Nanobody replacements at the strand face of a DUF7507 domain

A single tyrosine supplies the only aromatic ring in this binding site, a stretch of beta strands lined largely with small polar and aliphatic side chains. The target is a DUF7507 domain-containing protein from Microseira wollei, and the binder is a nanobody. Nothing here is measured: every structure and every effect on binding is a computational prediction.

Target sequence: GEVISYSIVVDNNGNQTLTGVTVSDPKLGTLTGPSGDSDSDSQLDVNETWTYTGSYTVTQADIDAGGNILNTATADSTQTPSESASTSVPVEQKPDL

Starting nanobody: DVQLVESGGGLVQAGGSLRLSCAASGFTFRKYMMYWGRQAPGKGREWVSGISSKGYALAYASSVKGRFTISRDNAKNTLYLQMNNLKPEDTALYYCVKPDAPEDEYDPDYYGEDYWGQGTQVTVSS

Predicted starting complex, target first:
């Protein structure tokens, strides 16, 4: 299957440091990251940006369904309600004789 | 009426860079996830890269990951594609694409039409 590479960006555009930052993505499972923070600073500072990455391999079920692949990531912190972001990928079908 | 107007294409040598822009109007741009597609001569349409409505989730085809960067400016209603380290295989007509529904109303089993712009030609010489 084709591989789709995803990046999820979490910005602190508010006025207070965020703690307990989590990013989940049920379709991708465990994400790599964050990058953009040192290992000794588990706080997302004001105007700091963290990036998480993951990938999805297009399955035969996705191809047979013929719809779009929708991926939704959810970011949460102690100080904020959760936020979600989505992307869709149309699936190319190539039937073989 | 929805309009998507792509620009920034051109002829470039392999290894070069181009930045595509897509000016959007006729809909509430900031509520829509967007994507870039392309079509090489004699081939079908290929999805290239997508971006969520606020720009926090990005997706790339494996063939362009690490070389292309999608971005958007919701204040200017503009979608961008920064293309680096271009290869002859990237030669195609590049289209800005709008899904039929806003991100928070999108149905992945959707059977309606995405709206495709007119396209901007990118030609990469060896």
């Amino acid at each position: 299957g084709e591989v789709i590479s995803y990046s999820i960006v979490v910005d602190n555009n508010g006025n207070q440091t965020l703690t307990g930052v989590t990013v989940s993505d049920p379709k991708l499972g465990t994400l790599t990251g964050p990058s953009g923070d040192s290992d000794s600073d588990s706080q997302l500072d004001v105007n700091e940006t963290w990036t998480y990455t993951g990938s999805y391999t297009v399955t035969q079920a996705d191809i047979d369904a013929g719809g779009n692949i929708l991926n939704t990531a959810t970011a949460d912190s102690t100080q904020t309600p959760s936020e979600s972001a989505s992307t869709s990928v149309p699936v190319e079908q190539k039937p073989d004789l | 009426d929805v309009q998507l107007v792509e620009s920034g294409g051109g002829l470039v040598q392999a290894g070069g860079s181009l930045r595509l822009s897509c000016a959007a109007s006729g809909f509430t741009f900031r509520k829509y996830m967007m994507y870039w597609g392309r079509q090489a001569p004699g081939k079908g349409r290929e999805w290239v890269s997508g971006i969520s409505s606020k720009g926090y989730a990005l997706a790339y085809a494996s063939s362009v990951k690490g070389r292309f960067t999608i971005s958007r400016d919701n204040a200017k209603n503009t979608l961008y594609l920064q293309m680096n380290n271009l290869k002859p295989e990237d030669t195609a007509l590049y289209y800005c694409v709008k899904p039929d529904a806003p991100e928070d109303e999108y149905d992945p089993d959707y059977y309606g039409e995405d709206y495709w712009g007119q396209g901007t030609q990118v030609t990469v010489s060896s």

Numbering runs sequentially along each chain rather than by an antibody scheme. In the starting model, binder Tyr56, Leu58, Tyr60 and Ser62 form backbone hydrogen bonds with target Val9, Ser7, Ser5 and Val3, pairing with the strand that carries the tyrosine, Tyr6. CDR1 and CDR3 rest around target Leu70 and Ser86 to Pro90. Each variant is compared with its parent, the best design so far.

The predicted effect of Tyr110Met, in CDR3, is neutral. Neither side chain keeps a steady contact with the target, so there is probably little to lose or gain. The parent stays.

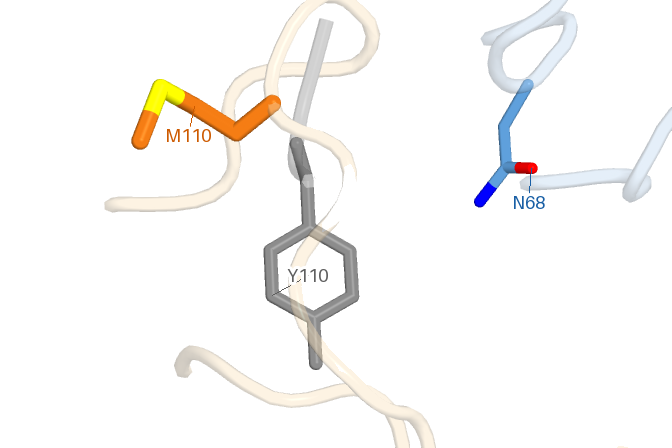
Tyr110Met near target Asn68, with the old side chain gray, the new one orange and target residues blue. Only one of the repeated predictions is pictured each time, with dashes for its possible hydrogen bonds; the description keeps to bonds found in a majority of the models.

Assuming the binder acquires Ser52Val, in CDR2, the complex is expected to be far less stable. The serine lies against target Ala85 and Ser86, and with valine the binder cannot be placed reliably. A branched side chain may be too wide for this spot. Serine stays.

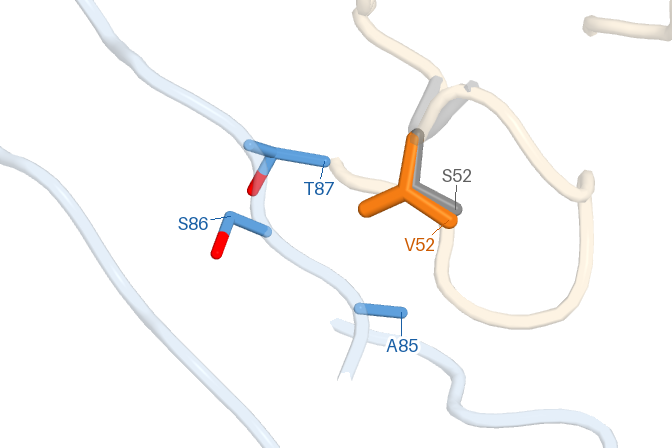
Ser52Val laid onto the parent's pose, beside target Ala85, Ser86 and Thr87.

Applied to CDR3, Glu103Asp is predicted to be highly detrimental. The glutamate lies against target Ser86 and hydrogen-bonds to its backbone, whereas the aspartate variant has no dependable binding geometry. Aspartate keeps the charge but is one carbon shorter, which suggests that reach matters. The replacement is dropped.

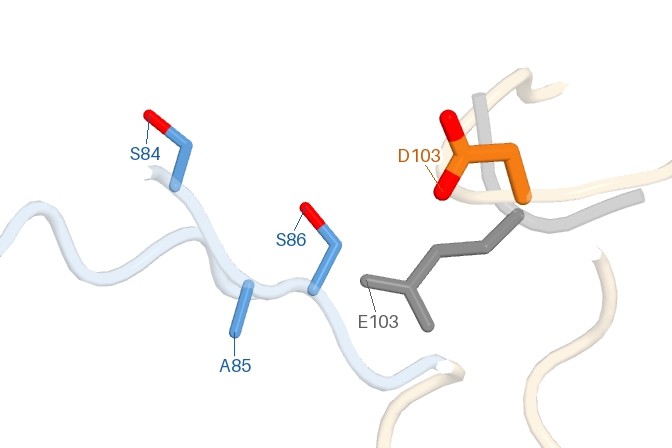
Glu103Asp beside target Ser84, Ala85 and Ser86.

Pro108Lys, also in CDR3, reads as a non-event for predicted binding. Proline rests on target Leu70, while lysine only grazes Leu70 and Asn68. The proline contact seems to count for little, and the parent is kept.

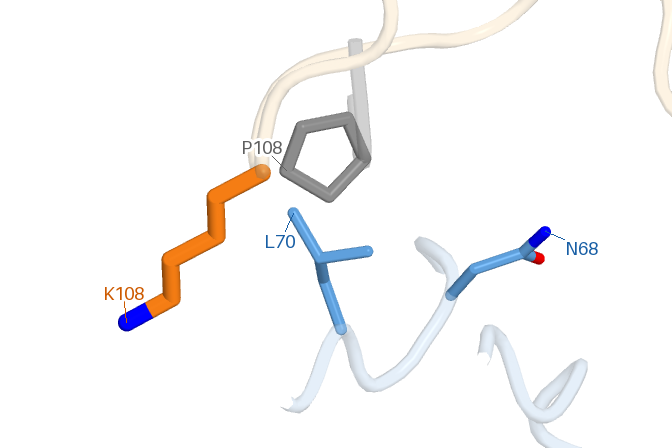
Pro108Lys beside target Asn68 and Leu70.

With Leu58Tyr, in CDR2, the modelled interface is likely worse than the parent's. Leucine pairs with target Ser7 through the backbone and also touches it with its side chain. The tyrosine variant's placement is uncertain, so contacts cannot show what goes wrong. Leucine stays.

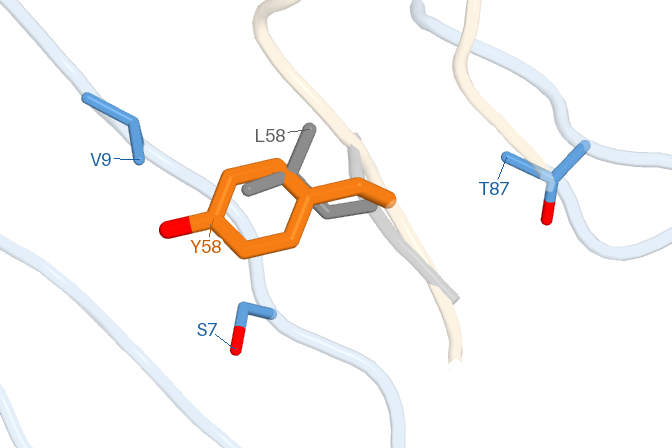
Leu58Tyr near target Ser7, Val9 and Thr87.

After Ser52Asn in CDR2 and Tyr106Asp in CDR3, the binder is predicted to hold on far more loosely. Besides the serine's contacts, the parent has the tyrosine hydrogen-bonding to target Asn68 and covering Leu70 and Ser88. The variant finds no convincing position. Crowding at 52 and a charge beside the nonpolar Leu70 are both plausible causes, and neither replacement is kept.

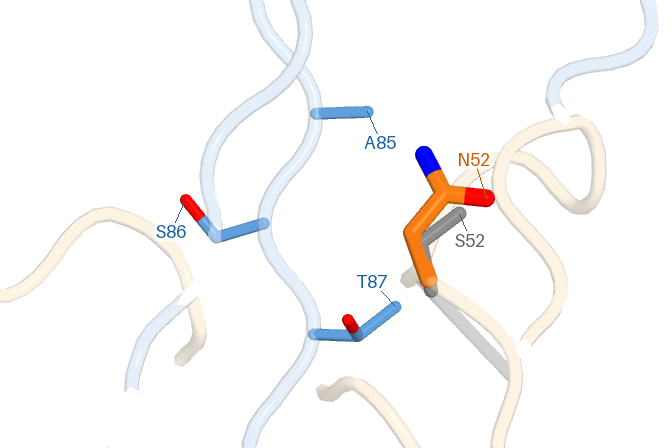
Ser52Asn beside target Ala85, Ser86 and Thr87.

The combined effect of Ser52Ile and Tyr56Arg, both in CDR2, is a large predicted reduction in binding. The parent's contacts with target Ala85 and Ser86, and its backbone bond from 56 to Val9, cannot be followed in this poorly defined complex. Given the valine result, isoleucine could be enough to explain it, so we learn little about arginine. The pair is dropped.

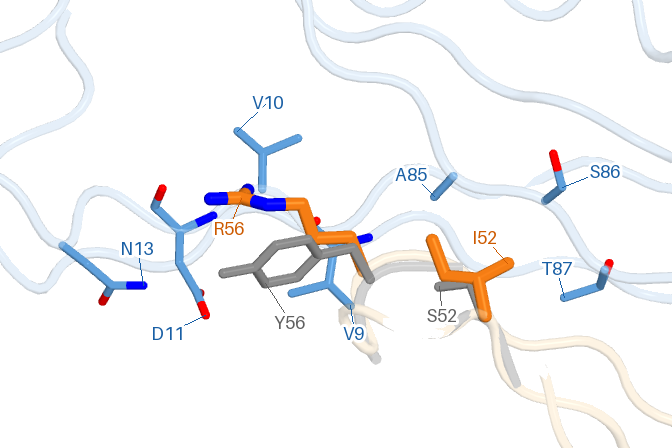
Tyr56Arg and Ser52Ile laid onto the parent's pose, near target Val9, Asp11, Ala85 and Ser86.

If the binder acquires Met33Phe and Tyr35Trp in CDR1, the complex is expected to be less stable. The methionine lies across target Leu70, Thr87 and Ser88, and the tyrosine meets Pro90. The variant's position is unresolved. Bulkier rings may hold the surfaces apart, though neither can be singled out, and the parent stays.

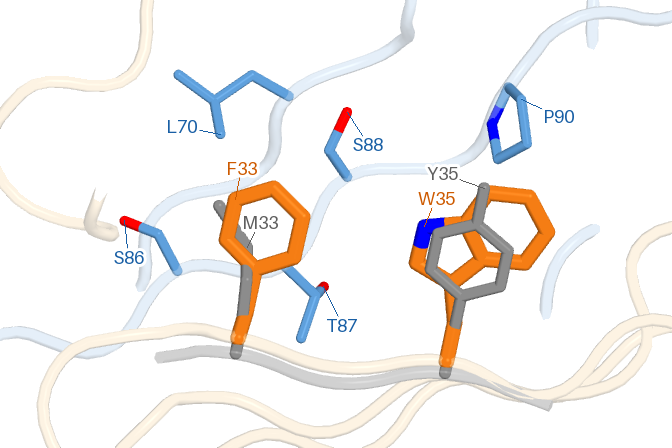
Met33Phe and Tyr35Trp near target Leu70, Thr87, Ser88 and Pro90.

In CDR2, Ser52Thr is predicted to be highly detrimental, and again leaves no trustworthy arrangement. Threonine keeps the hydroxyl and adds only a methyl group, branching where valine does. That points to limited room beside target Ala85 and Ser86, so serine is retained.

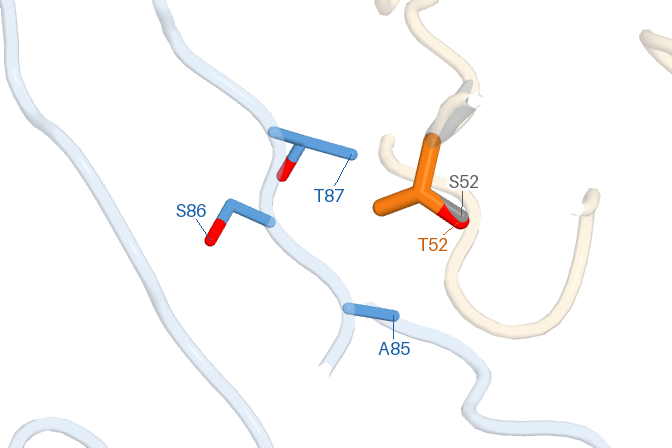
Ser52Thr laid onto the parent's pose, beside target Ala85, Ser86 and Thr87.

As I read the prediction, Tyr56Val in CDR2 makes little difference to binding. The bond to target Val9 survives, as it can when only backbone atoms are involved, and binder Tyr111 gains a hydrogen bond to the backbone of target Ala65. The ring at 56 appears dispensable, but with no gain the parent stays.

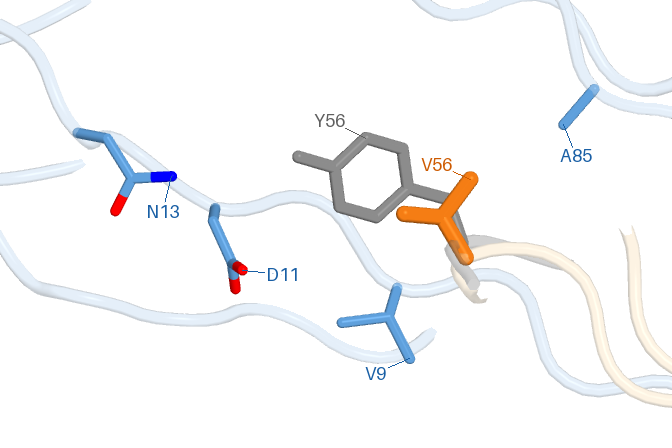
Tyr56Val near target Val9, Asp11, Asn13 and Ala85.

With Ser52Asn and Leu58Ala together in CDR2, the computed interface is likely far worse than the parent's. No reliable geometry emerges. Asparagine may crowd target Ala85 and Ser86, while alanine removes most of the side chain that touches Ser7. Their shares cannot be separated, and both are discarded.

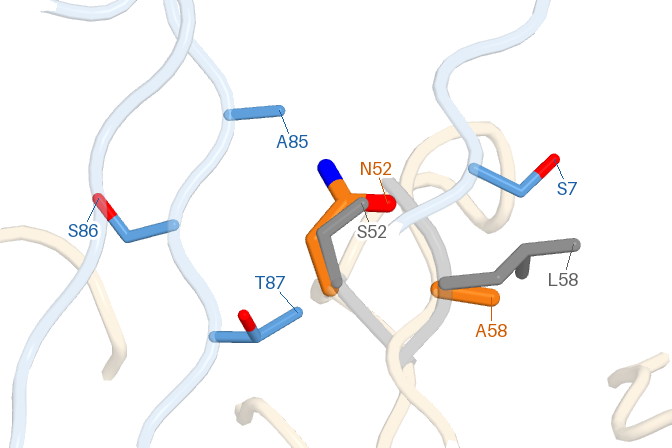
Leu58Ala and Ser52Asn near target Ser7, Ala85, Ser86 and Thr87.

After Ser52Gly, the binder is expected to grip more loosely, though the loss is smaller than with valine or threonine. Its placement is again uncertain. Glycine cannot crowd target Ala85 and Ser86, so smallness alone seems insufficient: serine may fill the gap or steady CDR2. It stays.

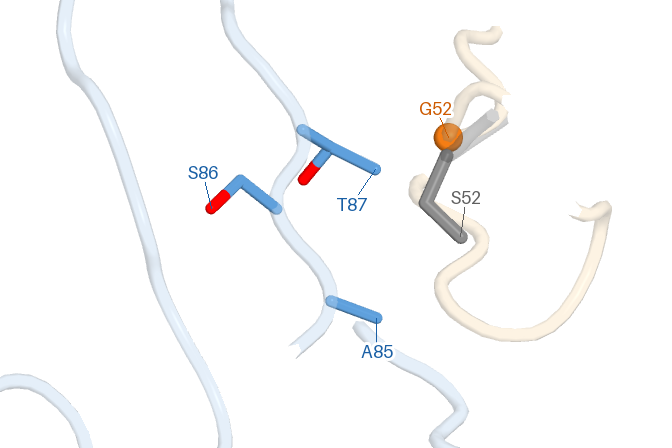
Ser52Gly beside target Ala85, Ser86 and Thr87.

The predicted effect of Ala57Met, in CDR2, is a large improvement. Alanine touches only target Ala85. Methionine reaches Tyr6, Ile8, Asn71, Thr72, Ala73, Ala85, Ser86 and Thr87, apparently filling a pocket between the strands with a flexible, nonpolar chain. That seems to outweigh the packing lost between binder Met33 and target Leu70, and between binder Leu58 and target Ser7. This variant becomes the parent.

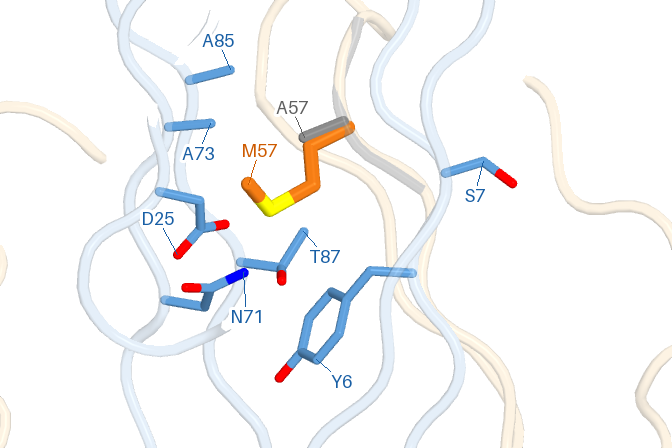
Ala57Met among target Tyr6, Ser7, Asp25, Asn71, Ala73, Ala85 and Thr87.

Assuming the new parent acquires Met57His, the complex is predicted to be less stable. Histidine touches the same target residues except Thr72 and adds hydrogen bonds to Asn71 and Thr87. Binder Leu58 also regains its packing on Ser7, and Tyr111 bonds to the backbone of target Ala65. Extra hydrogen bonds need not pay for burying a rigid polar ring, which may be the trouble here. Methionine stays.

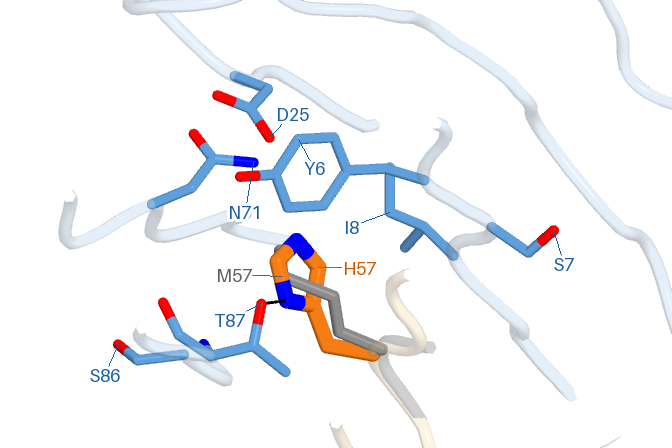
Met57His among target Tyr6, Ser7, Ile8, Asp25, Asn71, Ser86 and Thr87.

Applied to this parent, Leu58Ile in CDR2 is predicted to be detrimental. Both residues make the same backbone bond to target Ser7, so the contacts do not explain the difference. Leucine is kept.

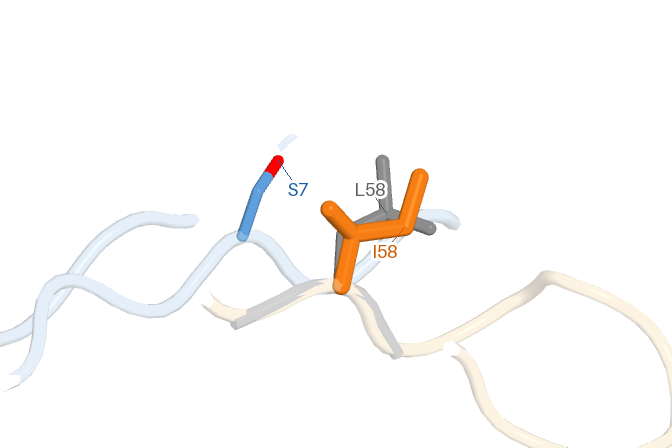
Leu58Ile beside target Ser7.

Tyr56Arg, on its own in CDR2, comes out as a gain for predicted binding. Arginine keeps the backbone bond to target Val9 but gives up the tyrosine's packing on it. In CDR3, Pro108 gains a backbone hydrogen bond with target Asn68, and Tyr111 settles against target Gly66 and Gly67. A positive charge may suit the nearby target Asp11 and Glu83, although this model shows no salt bridge from the arginine. The variant becomes the parent.

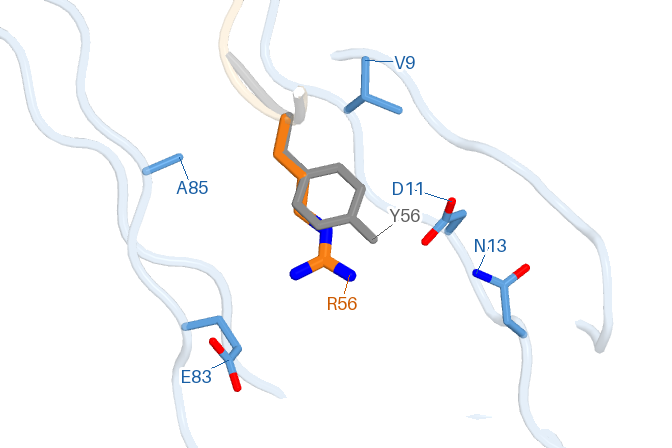
Tyr56Arg near target Val9, Asp11, Asn13, Glu83 and Ala85.

With Ser52Asn and Leu58Phe in CDR2, the modelled interface is likely worse than the parent's. Phenylalanine keeps the backbone bond and lies on target Ser7 and Val9, while asparagine touches Ala85 but loses Ser86. Binder Met33 picks up Ser86, but Met57 loses target Thr72 and Pro108 loses its bond to Asn68. The binder may be sitting slightly differently, through either replacement. Neither is kept.

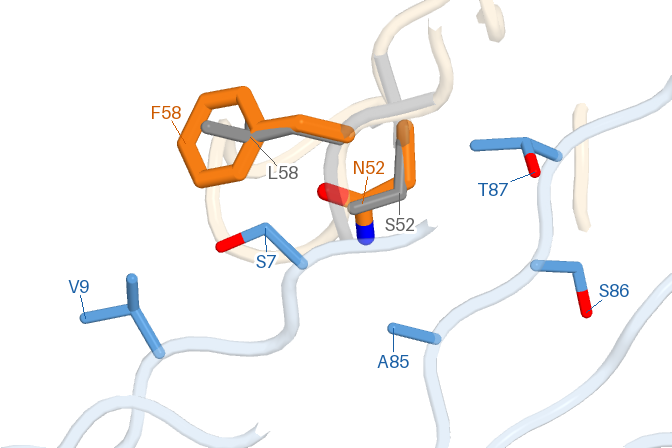
Leu58Phe and Ser52Asn near target Ser7, Val9, Ala85, Ser86 and Thr87.

After Gly50Ala in CDR2 and Tyr106Leu in CDR3, the binder is predicted to hold on more tightly. Alanine rests on target Thr87, which glycine only brushes. Leucine keeps a nonpolar contact with target Leu70, giving up the tyrosine's hydrogen bonds to Asn68 and Ser88 and its packing on Ser88. Elsewhere, binder Leu58 regains packing on Ser7, Ser52 loses Ala85, Pro108 loses its bond to Asn68, and Glu46 comes near the like-charged target Glu92. A snugger nonpolar fit may outweigh these costs, but neither replacement can claim the credit alone. Both are carried forward.

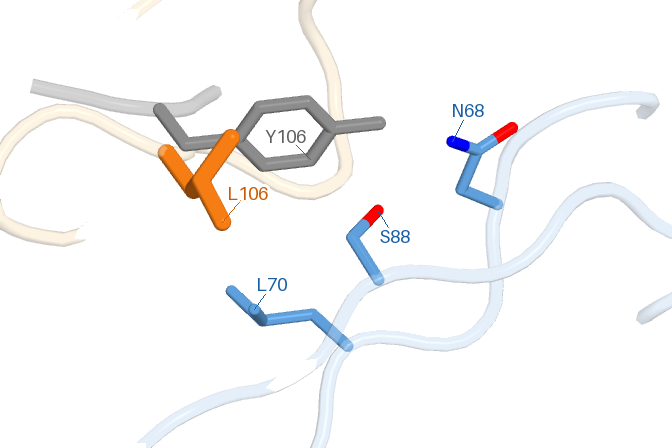
Tyr106Leu beside target Asn68, Leu70 and Ser88.

The best design therefore carries Gly50Ala, Tyr56Arg, Ala57Met and Tyr106Leu, and is predicted to bind far better than the start. Its interface is modelled with confidence and includes a salt bridge from binder Arg56 to target Asp11.

Final nanobody: DVQLVESGGGLVQAGGSLRLSCAASGFTFRKYMMYWGRQAPGKGREWVSAISSKGRMLAYASSVKGRFTISRDNAKNTLYLQMNNLKPEDTALYYCVKPDAPEDELDPDYYGEDYWGQGTQVTVSS

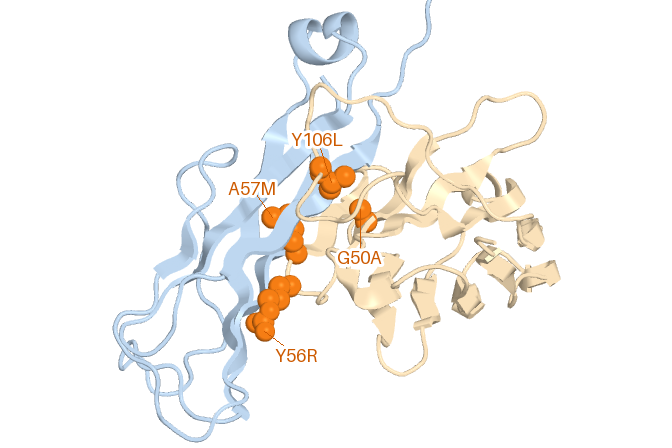
The whole final complex, with the target pale blue, the binder pale orange and side chains that differ from the start as orange spheres.

For this target, the predictions favor backbone pairing from binder positions 56, 58 and 60 to target Val9, Ser7 and Ser5, with a long, flexible, nonpolar side chain at 57 filling the space among target Tyr6, Ala73, Ala85 and Thr87. They favor arginine at 56 near target Asp11, leucine at 58, and a glutamate at 103 long enough to reach the backbone of target Ser86. Alanine at 50 and leucine at 106 are favored as a pair, against target Thr87 and Leu70. Binder Met33, Tyr35 and Trp47 complete the surface, between them covering target Ile4 and Thr87 to Pro90.

The predictions argue against exchanging serine at 52, especially for a branched residue, even though it is not a prominent contact in the final model. They also disfavor histidine at 57, tyrosine or isoleucine at 58, aspartate at 103, and enlarging 33 and 35 together. Positions 108 and 110 appear tolerant, on the evidence of one replacement each.